Side-chain swaps in a minibinder against a PadR family regulator

The target was a bacterial transcriptional regulator of the PadR family. Its binding site combined a helical surface of tyrosines, prolines and alanines with neighbouring strands rich in arginine and lysine.

Target sequence: MLEVHMPADALPKLTPEQAEMLVLSVLAEGPSYGYAISKSVAARSGGMFSMGPAKLYPMLARLEKQGLISPSWEVVRAEGAGEGSTGRRRKWYTLSDRGRHRLGQHVAAHRRFTSLIDSFIAPREGLPA

Starting minibinder, 63 residues: EYDDFKELFSDEEFQEFKRINAGLEELWEEADQDPDATDEEIAALEEIADEFFDRFAEYFDNQ

Here is the predicted structure of the unmutated complex.
């Protein structure tokens, strides 16, 4: 049996534009928060992409500053602890209308680029196995 | 990755950034693998990350 391991020649790395597109795509499905966004990217990519705090949180701050996502806060506390506990604040993000437009621009640019590349590497016709 | 940010920091700032970020990543990994981790515990990690990177926001504005 061939041992399965991660290829030494690398997992793909996202460009800054690709990373932003993935984060905005997650938020297009509904409001979310930093830890959940990180988990969603890892899960949906089968572990191929990882967005740790050092990559994710500066991006979220930039997207917020640009008006592409809007913050809101929720109090999070353990059940049954609410009266004596202050709980924690959780910062949620919602994709704004401007953010939806930016995501559309990313998706369109990505698809144009992919189509260009495919035009150079399209399989030759009439060569079945 | 972190090395892309090295030029934005003094040596001391970069060592502090690396140390805190490594600790935060370890805690995030620990919480991810712990089925008993509560939402409050996870939210505490989120607050730390938000506050920590807010301290360095000016260094990331040029990214």
């Amino acid at each position: 049996m061939l041992e399965v391991h991660m290829p030494a020649d690398a997992l793909p790395k996202l460009t800054p534009e690709q990373a932003e597109m993935l984060v905005l795509s997650v938020l297009a499905e509904g409001p979310s928060y930093g830890y959940a966004i990180s988990k969603s990217v890892a899960a949906r990519s089968g572990g191929m992409f990882s967005m740790g705090p050092a990559k994710l949180y500066p991006m979220l701050a930039r997207l917020e500053k640009q008006g592409l996502i809007s913050p809101s806060w929720e109090v999070v506390r353990a059940e049954g602890a609410g009266e004596g506990s202050t709980g924690r604040r959780r910062k949620w993000y919602t994709l704004s209308d401007r953010g939806r437009h930016r995501l559309g621009q990313h998706v369109a640019a990505h698809r144009r680029f992919t189509s260009l590349i495919d035009s150079f590497i399209a399989p030759r016709e009439g060569l079945p196995a | 990755e972190y090395d892309d940010f090295k030029e934005l920091f003094s040596d001391e700032e970069f060592q502090e950034f690396k140390r805190i970020n490594a600790g935060l990543e370890e805690l995030w990994e620990e919480a991810d693998q712990d089925p008993d981790a509560t939402d409050e515990e996870i939210a505490a990690l989120e607050e730390i990350a938000d506050e920590f990177f807010d301290r360095f926001a000016e260094y990331f504005d040029n990214q």

Every structure and every verdict on binding came from computation, not measurement.

In the starting model, the binder's second helix lay against target Y35 and P53, while its third helix ran from target V76, R88 and R90 to Y57 and P58. Each mutant carried one or more swaps in the binder and was compared with the design it was made from, the best so far, here called the working design.

1. E1A+L24N+D32G reduced predicted binding. In the binder, E1 had formed a salt bridge with target K13, while on the second helix L24 had rested on target P53 and D32 had held target Y35 by a backbone hydrogen bond and K39 by a salt bridge. The mutant could not be placed reliably on the target. Lost charge pairs, a lost nonpolar contact or a helix loosened by glycine could each have contributed.

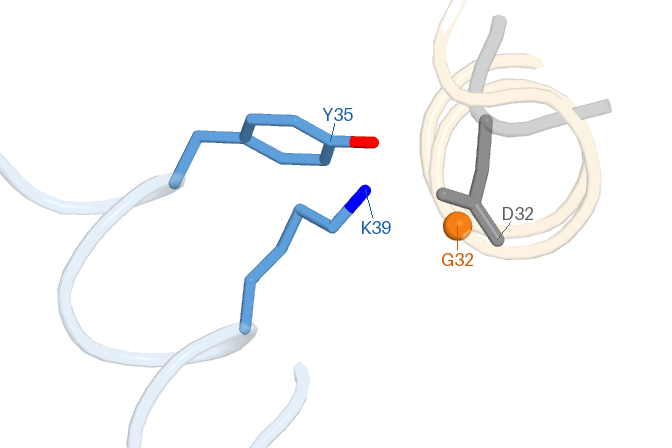
D32G near target Y35 and K39, with the old side chain in gray, the new one in orange and target residues in blue. In every panel, a dashed line is a polar contact in that particular model; the text goes by what most predictions agree on, which may be fewer bonds.

2. E46T, in the third helix, scored below the working design. The glutamate had lain against target Y33 and Y35 and paired with R90, whereas the threonine mutant had no dependable binding pose. Threonine is shorter, uncharged and branched close to the backbone, so it probably could not reach the same partners.

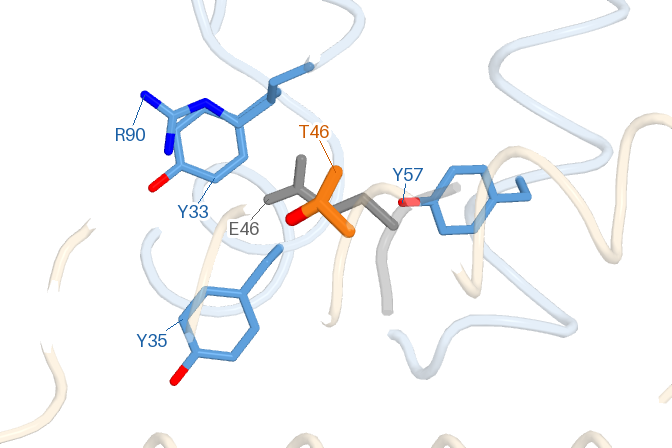
E46T with target Y33, Y35, Y57 and R90.

3. With W28I, predicted binding was essentially unchanged. The second-helix tryptophan had spread across target G34, Y35, P53 and Y57. Isoleucine only grazed Y35, and the binder settled in a different pose. The contacts did not explain why giving up so much surface cost so little. The starting sequence remained the working design.

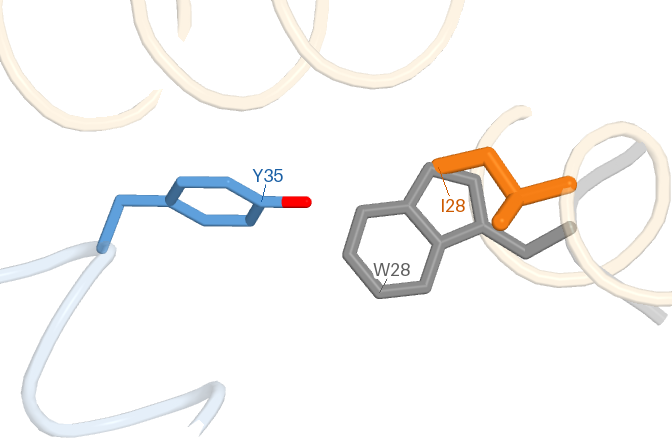
W28I beside target Y35, with the old binder laid onto the new pose.

4. D50H was expected to enhance affinity. On the third helix, aspartate had touched target Y57 and formed a salt bridge with K91. Histidine gave up that charge pair but lay against target Y57, K91 and Y93, suggesting that a ring suited this tyrosine-lined spot. Elsewhere, binder F17 and N21 engaged target A54 and binder A43 met target R88, although binder E46 lost its salt bridge to target R90. This mutant became the working design.

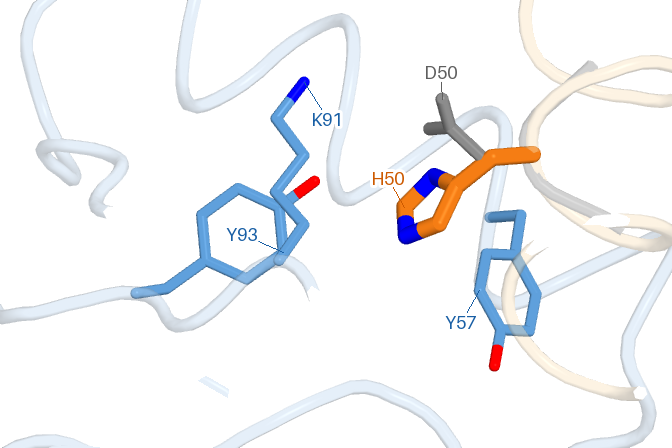
D50H among target Y57, K91 and Y93.

5. A57I scored level with the working design and was not kept. In the loop after the third helix, alanine had only brushed target P58 and A61. The larger isoleucine made fuller contact with both, and binder E46 came to rest against target R90. The extra nonpolar bulk appeared to fit without bringing any clear benefit.

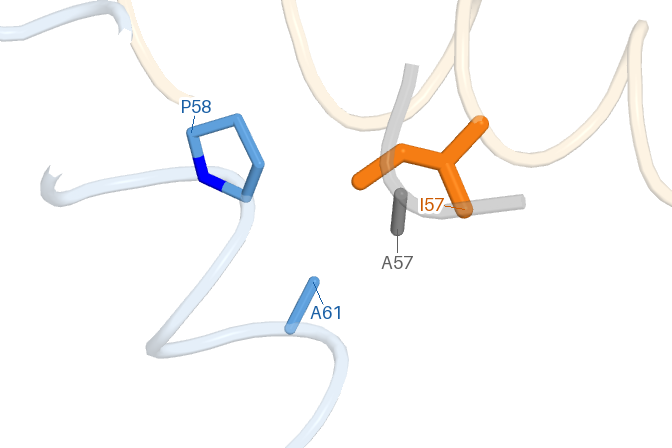
A57I next to target P58 and A61.

6. The modelled interface held steady with F53Y. This third-helix phenylalanine had covered target P53, A54 and P58. Tyrosine kept those contacts, reached target Y57 and hydrogen-bonded to the backbone of A54, while binder D39 and E46 gained polar links to target R90. However, binder F17 and N21 let go of target A54, so gains and losses may have cancelled. Phenylalanine stayed.

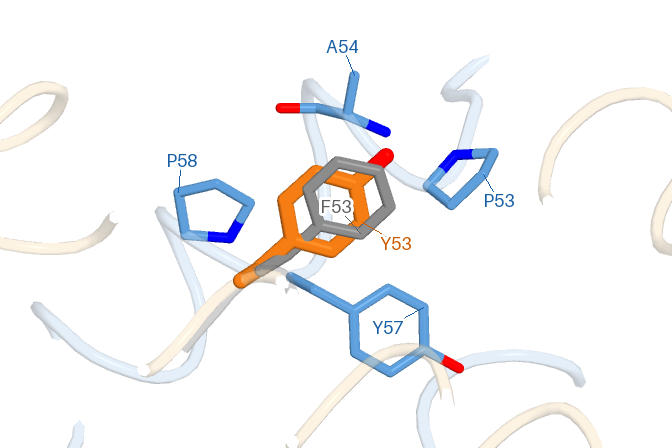
F53Y with target P53, A54, Y57 and P58.

7. F17I+E25F+I42L left predicted binding about the same. On the second helix, position 17 lost its hold on target A54, while the new F25 covered target G52 as well as the P53 that glutamate had touched. On the third, position 42 exchanged contact with target Y35 for a faint touch on R90. The added ring may have offset those losses, but no swap was tested alone and none was retained.

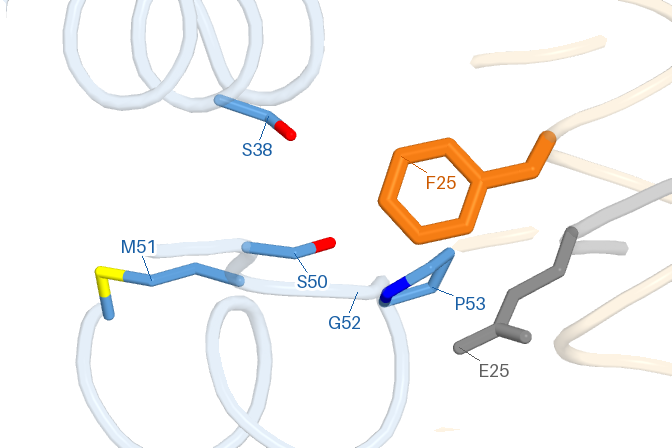
E25F near target S38, S50, M51, G52 and P53.

8. With E40L+A44W+D54F, all in the third helix, the modelled interface deteriorated. Leucine could not reproduce the hydrogen bond from binder E40 to the backbone of target A78, and it contacted target V76 in place of R77. Tryptophan lay on target R88, as alanine had, while binder A43 lost that contact. Binder F54 hardly reached target K91. Large nonpolar groups may have been a poor match for this basic region, though the blame could not be divided.

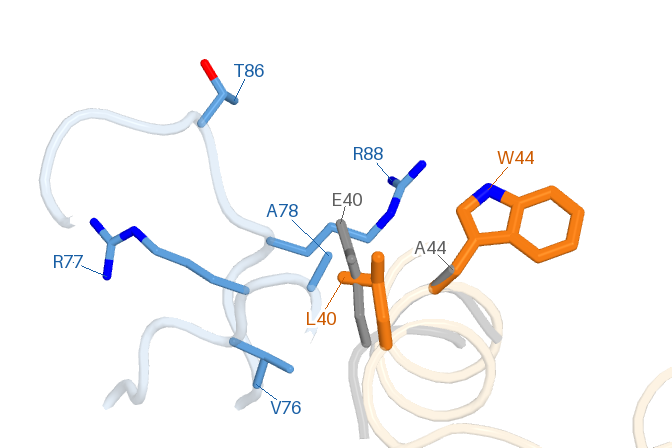
E40L+A44W beside target V76, R77, A78 and R88.

9. E1Q made no clear difference to predicted binding. In the working design, the binder's first residue only skimmed target K13, and glutamine made an equally faint contact with target K55. The charge on this probably mobile chain end seemed to matter little, and the swap was set aside.

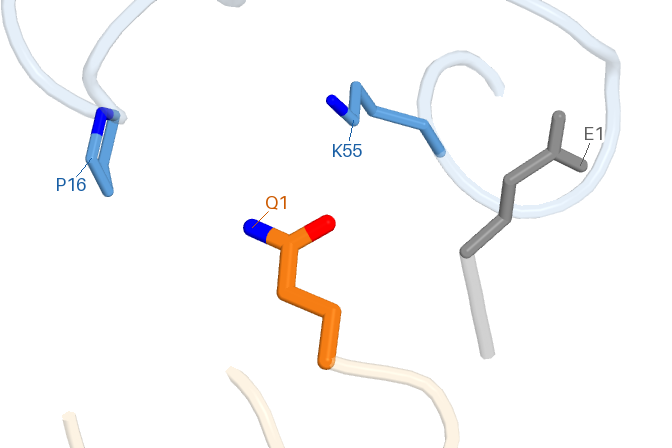
E1Q with target P16 and K55, the old binder superimposed on the new pose.

10. E40Q scored about the same as the working design. Glutamate had contacted target R77, A78 and R88 and hydrogen-bonded to the A78 backbone. Glutamine kept only the packing against A78 and R88, while binder E46 gained contact with target Y57 and R90. Neither the charge nor the hydrogen bond at position 40 appeared essential, but E40 stayed.

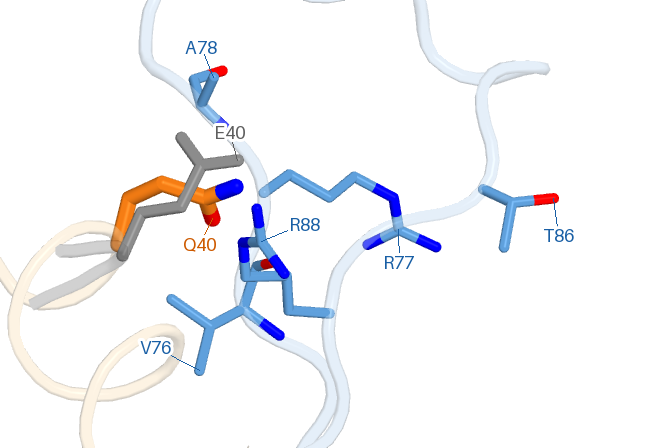
E40Q near target V76, R77, A78 and R88.

11. E1G+N21R+E46I was expected to reduce affinity sharply. Binder E1 had scarcely met target K13, but N21 on the second helix had hydrogen-bonded to the backbone of target A54. Binder E46 had hydrogen-bonded to target Y57 and the backbone of G34 and Y35, which an isoleucine side chain cannot do. No trustworthy pose emerged. The earlier E46T result made position 46 a likely cause, although the bulky arginine could also have interfered.

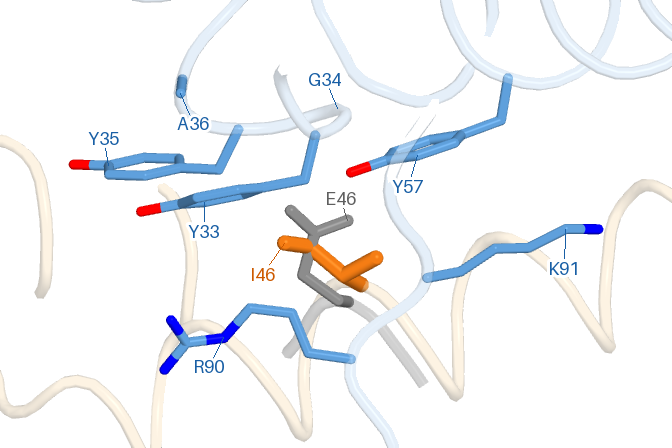
E46I among target Y33, G34, Y35, Y57 and R90.

12. Y2L improved predicted binding. At the start of the first helix, tyrosine had made only glancing contact with target A54, whereas leucine settled against it. Binder E46 also gained contact with target R90. A compact aliphatic side chain plausibly fitted the alanine's methyl group better than a long ring with a polar tip. The swap joined D50H in the working design.

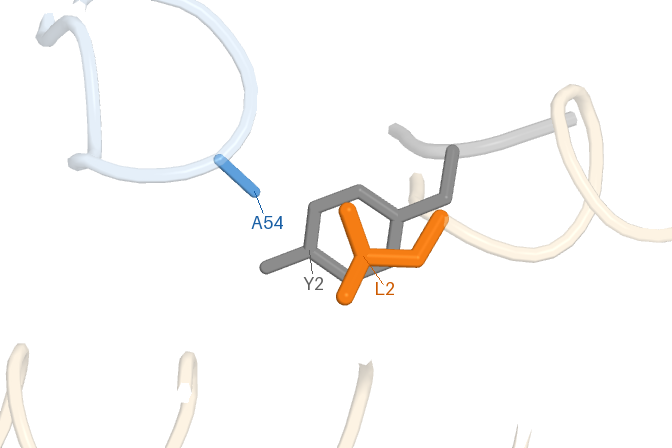
Y2L beside target A54.

13. The modelled interface improved with G23I+W28Y+D61A. Binder W28 had lain across target Y35, S38, P53 and Y57; tyrosine kept Y35 and P53 and hydrogen-bonded to Y57. Position 23 had no lasting target contact before or after, though replacing glycine may have steadied the second helix. In the binder's tail, aspartate had brushed target R62 and K65, and alanine brushed only R62. Binder D39 and E46 gained polar links to target R90, while binder E40 lost a salt bridge to target R88. No swap could be credited alone, and all three were carried forward.

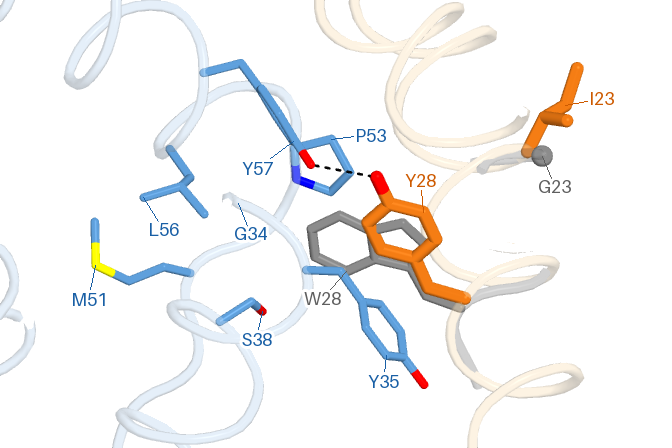
G23I+W28Y, with target residues including Y35, S38, P53 and Y57.

14. A31Q scored below the working design. Alanine on the second helix had only just reached target Y35, and glutamine pressed against it more fully. Some contacts formed elsewhere, but neighbouring binder D32 lost its backbone hydrogen bond to target Y35 and its packing against K39, and binder E40 left target R77. The longer side chain may have crowded an arrangement that already fitted.

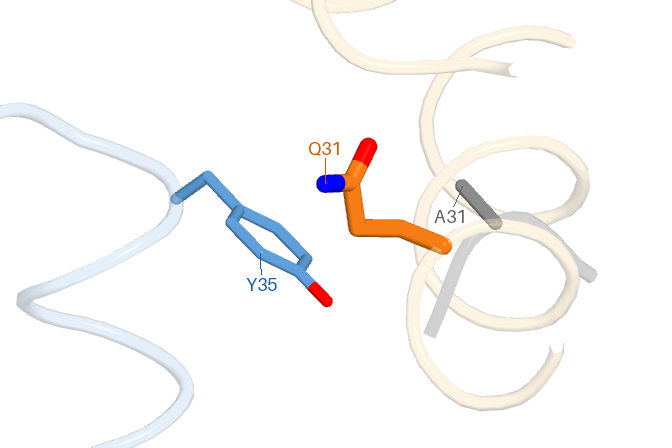
A31Q next to target Y35.

15. Predicted binding was reduced by A57E. The binder's loop alanine by now rested against target A61 and R62. Glutamate kept only the A61 contact and formed no salt bridge with the arginine. Since isoleucine had been tolerated here in an earlier working design, the likelier problem was not size but a charge placed against a nonpolar patch.

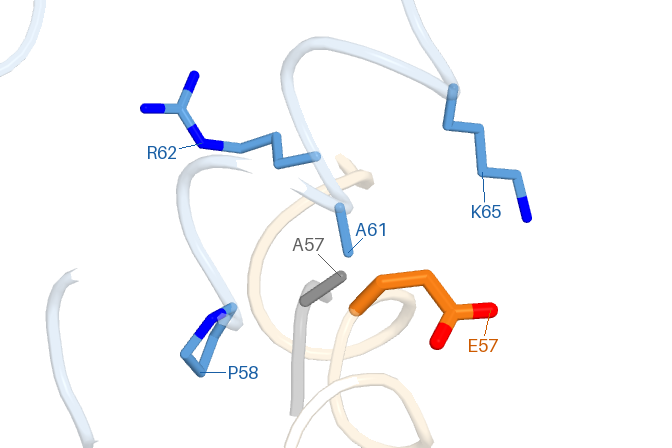
A57E with target P58, A61, R62 and K65.

16. A44E was expected to reduce affinity. Like the third-helix alanine it replaced, glutamate lay against target R88, and it even added a salt bridge, so the contacts did not account for the result. One possibility was that binder E40 and E47 already served that arginine, and another acid brought more repulsion and desolvation cost than attraction.

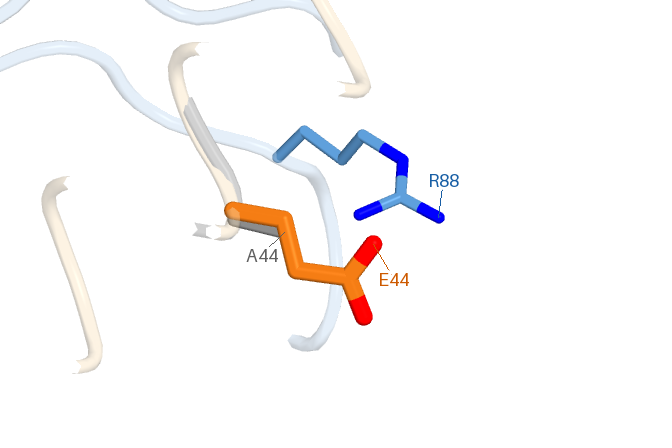
A44E beside target R88.

17. With L24D, the modelled interface deteriorated markedly. Both side chains touched target P53 from the second helix, but holding a carboxylate against a nonpolar proline ring was probably costly. Binder L2 and F53 also lost target A54, and binder E47 switched its salt bridge from target R88 to R89. A new charge pair between binder D54 and target K91 evidently did not compensate.

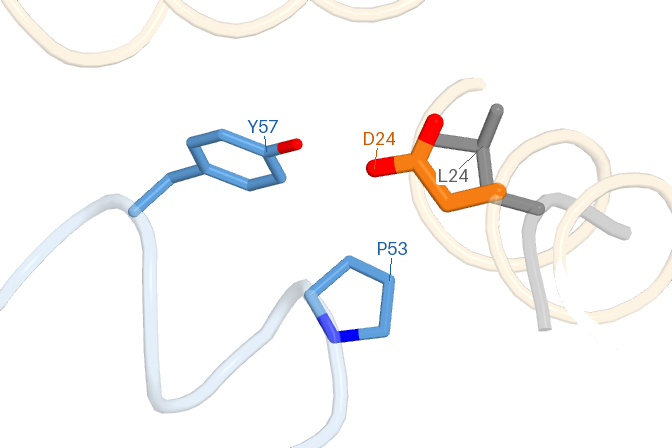
L24D near target P53 and Y57.

18. E46M scored far below the working design. Glutamate had nestled against target Y33 and Y35 and paired with R90; with methionine, the binder had no convincing placement. Methionine is long, flexible and comfortable in a helix, so reach alone seemed insufficient. Together with the threonine and isoleucine mutants, this pointed to a need for the carboxylate's charge and hydrogen bonding.

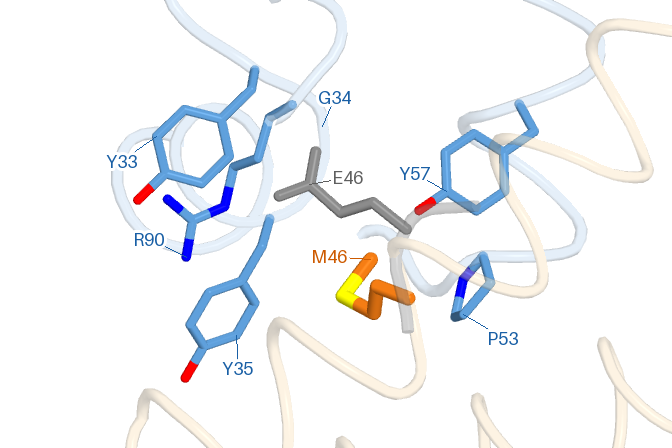
E46M among target Y33, G34, Y35, Y57 and R90.

19. A44G left predicted binding practically unchanged and was not adopted. Removing the methyl group weakened the contact with target R88 to a light touch. Other contacts shifted both ways: binder F5, Y28 and A31 gained packing, binder L2 and F53 lost some, and binder E46 lost its salt bridge to target R90. Taken with the tryptophan and glutamate mutants, this suggested that small residues suited position 44.

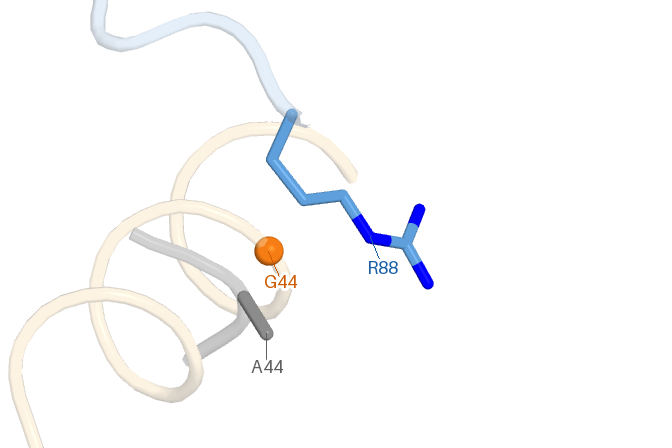
A44G next to target R88.

The best design overall carried Y2L+G23I+W28Y+D50H+D61A. It scored far above the starting design, and its interface was predicted with confidence.

Final sequence: ELDDFKELFSDEEFQEFKRINAILEELYEEADQDPDATDEEIAALEEIAHEFFDRFAEYFANQ

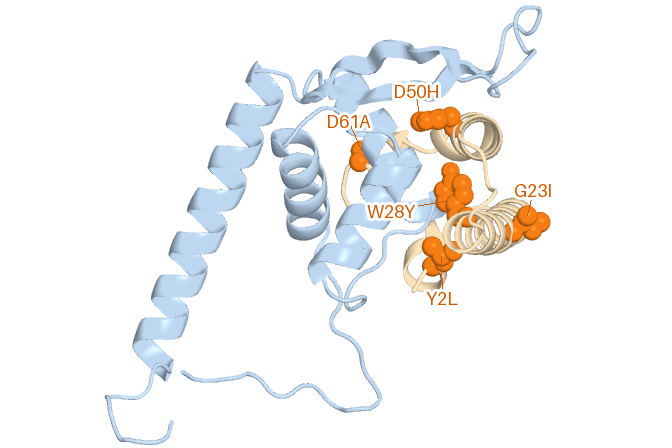
The whole final complex, with the target in pale blue, the binder in pale orange and side chains that differ from the start as orange spheres.

The predictions favored a binder that covered the target's P53, A54 and P58 with nonpolar side chains, supplied by binder L2, F17, L24 and F53, with N21 hydrogen-bonding to the backbone of target A54. Around target Y35, Y57 and Y93 they favored rings with polar groups: histidine at binder position 50, which helped on its own, and perhaps tyrosine at 28, which arrived with other swaps. The clearest preference was for glutamate at 46, beside target Y33, Y35 and R90. Binder D32 and E47 paired with target K39 and R88, though neither was tested alone.

The predictions also favored keeping binder positions 31 and 44 small, and they argued against replacing E46 or placing an acid at 24, 44 or 57. Although the target offered many basic residues, an added negative charge or a new salt bridge was no assurance of better predicted binding.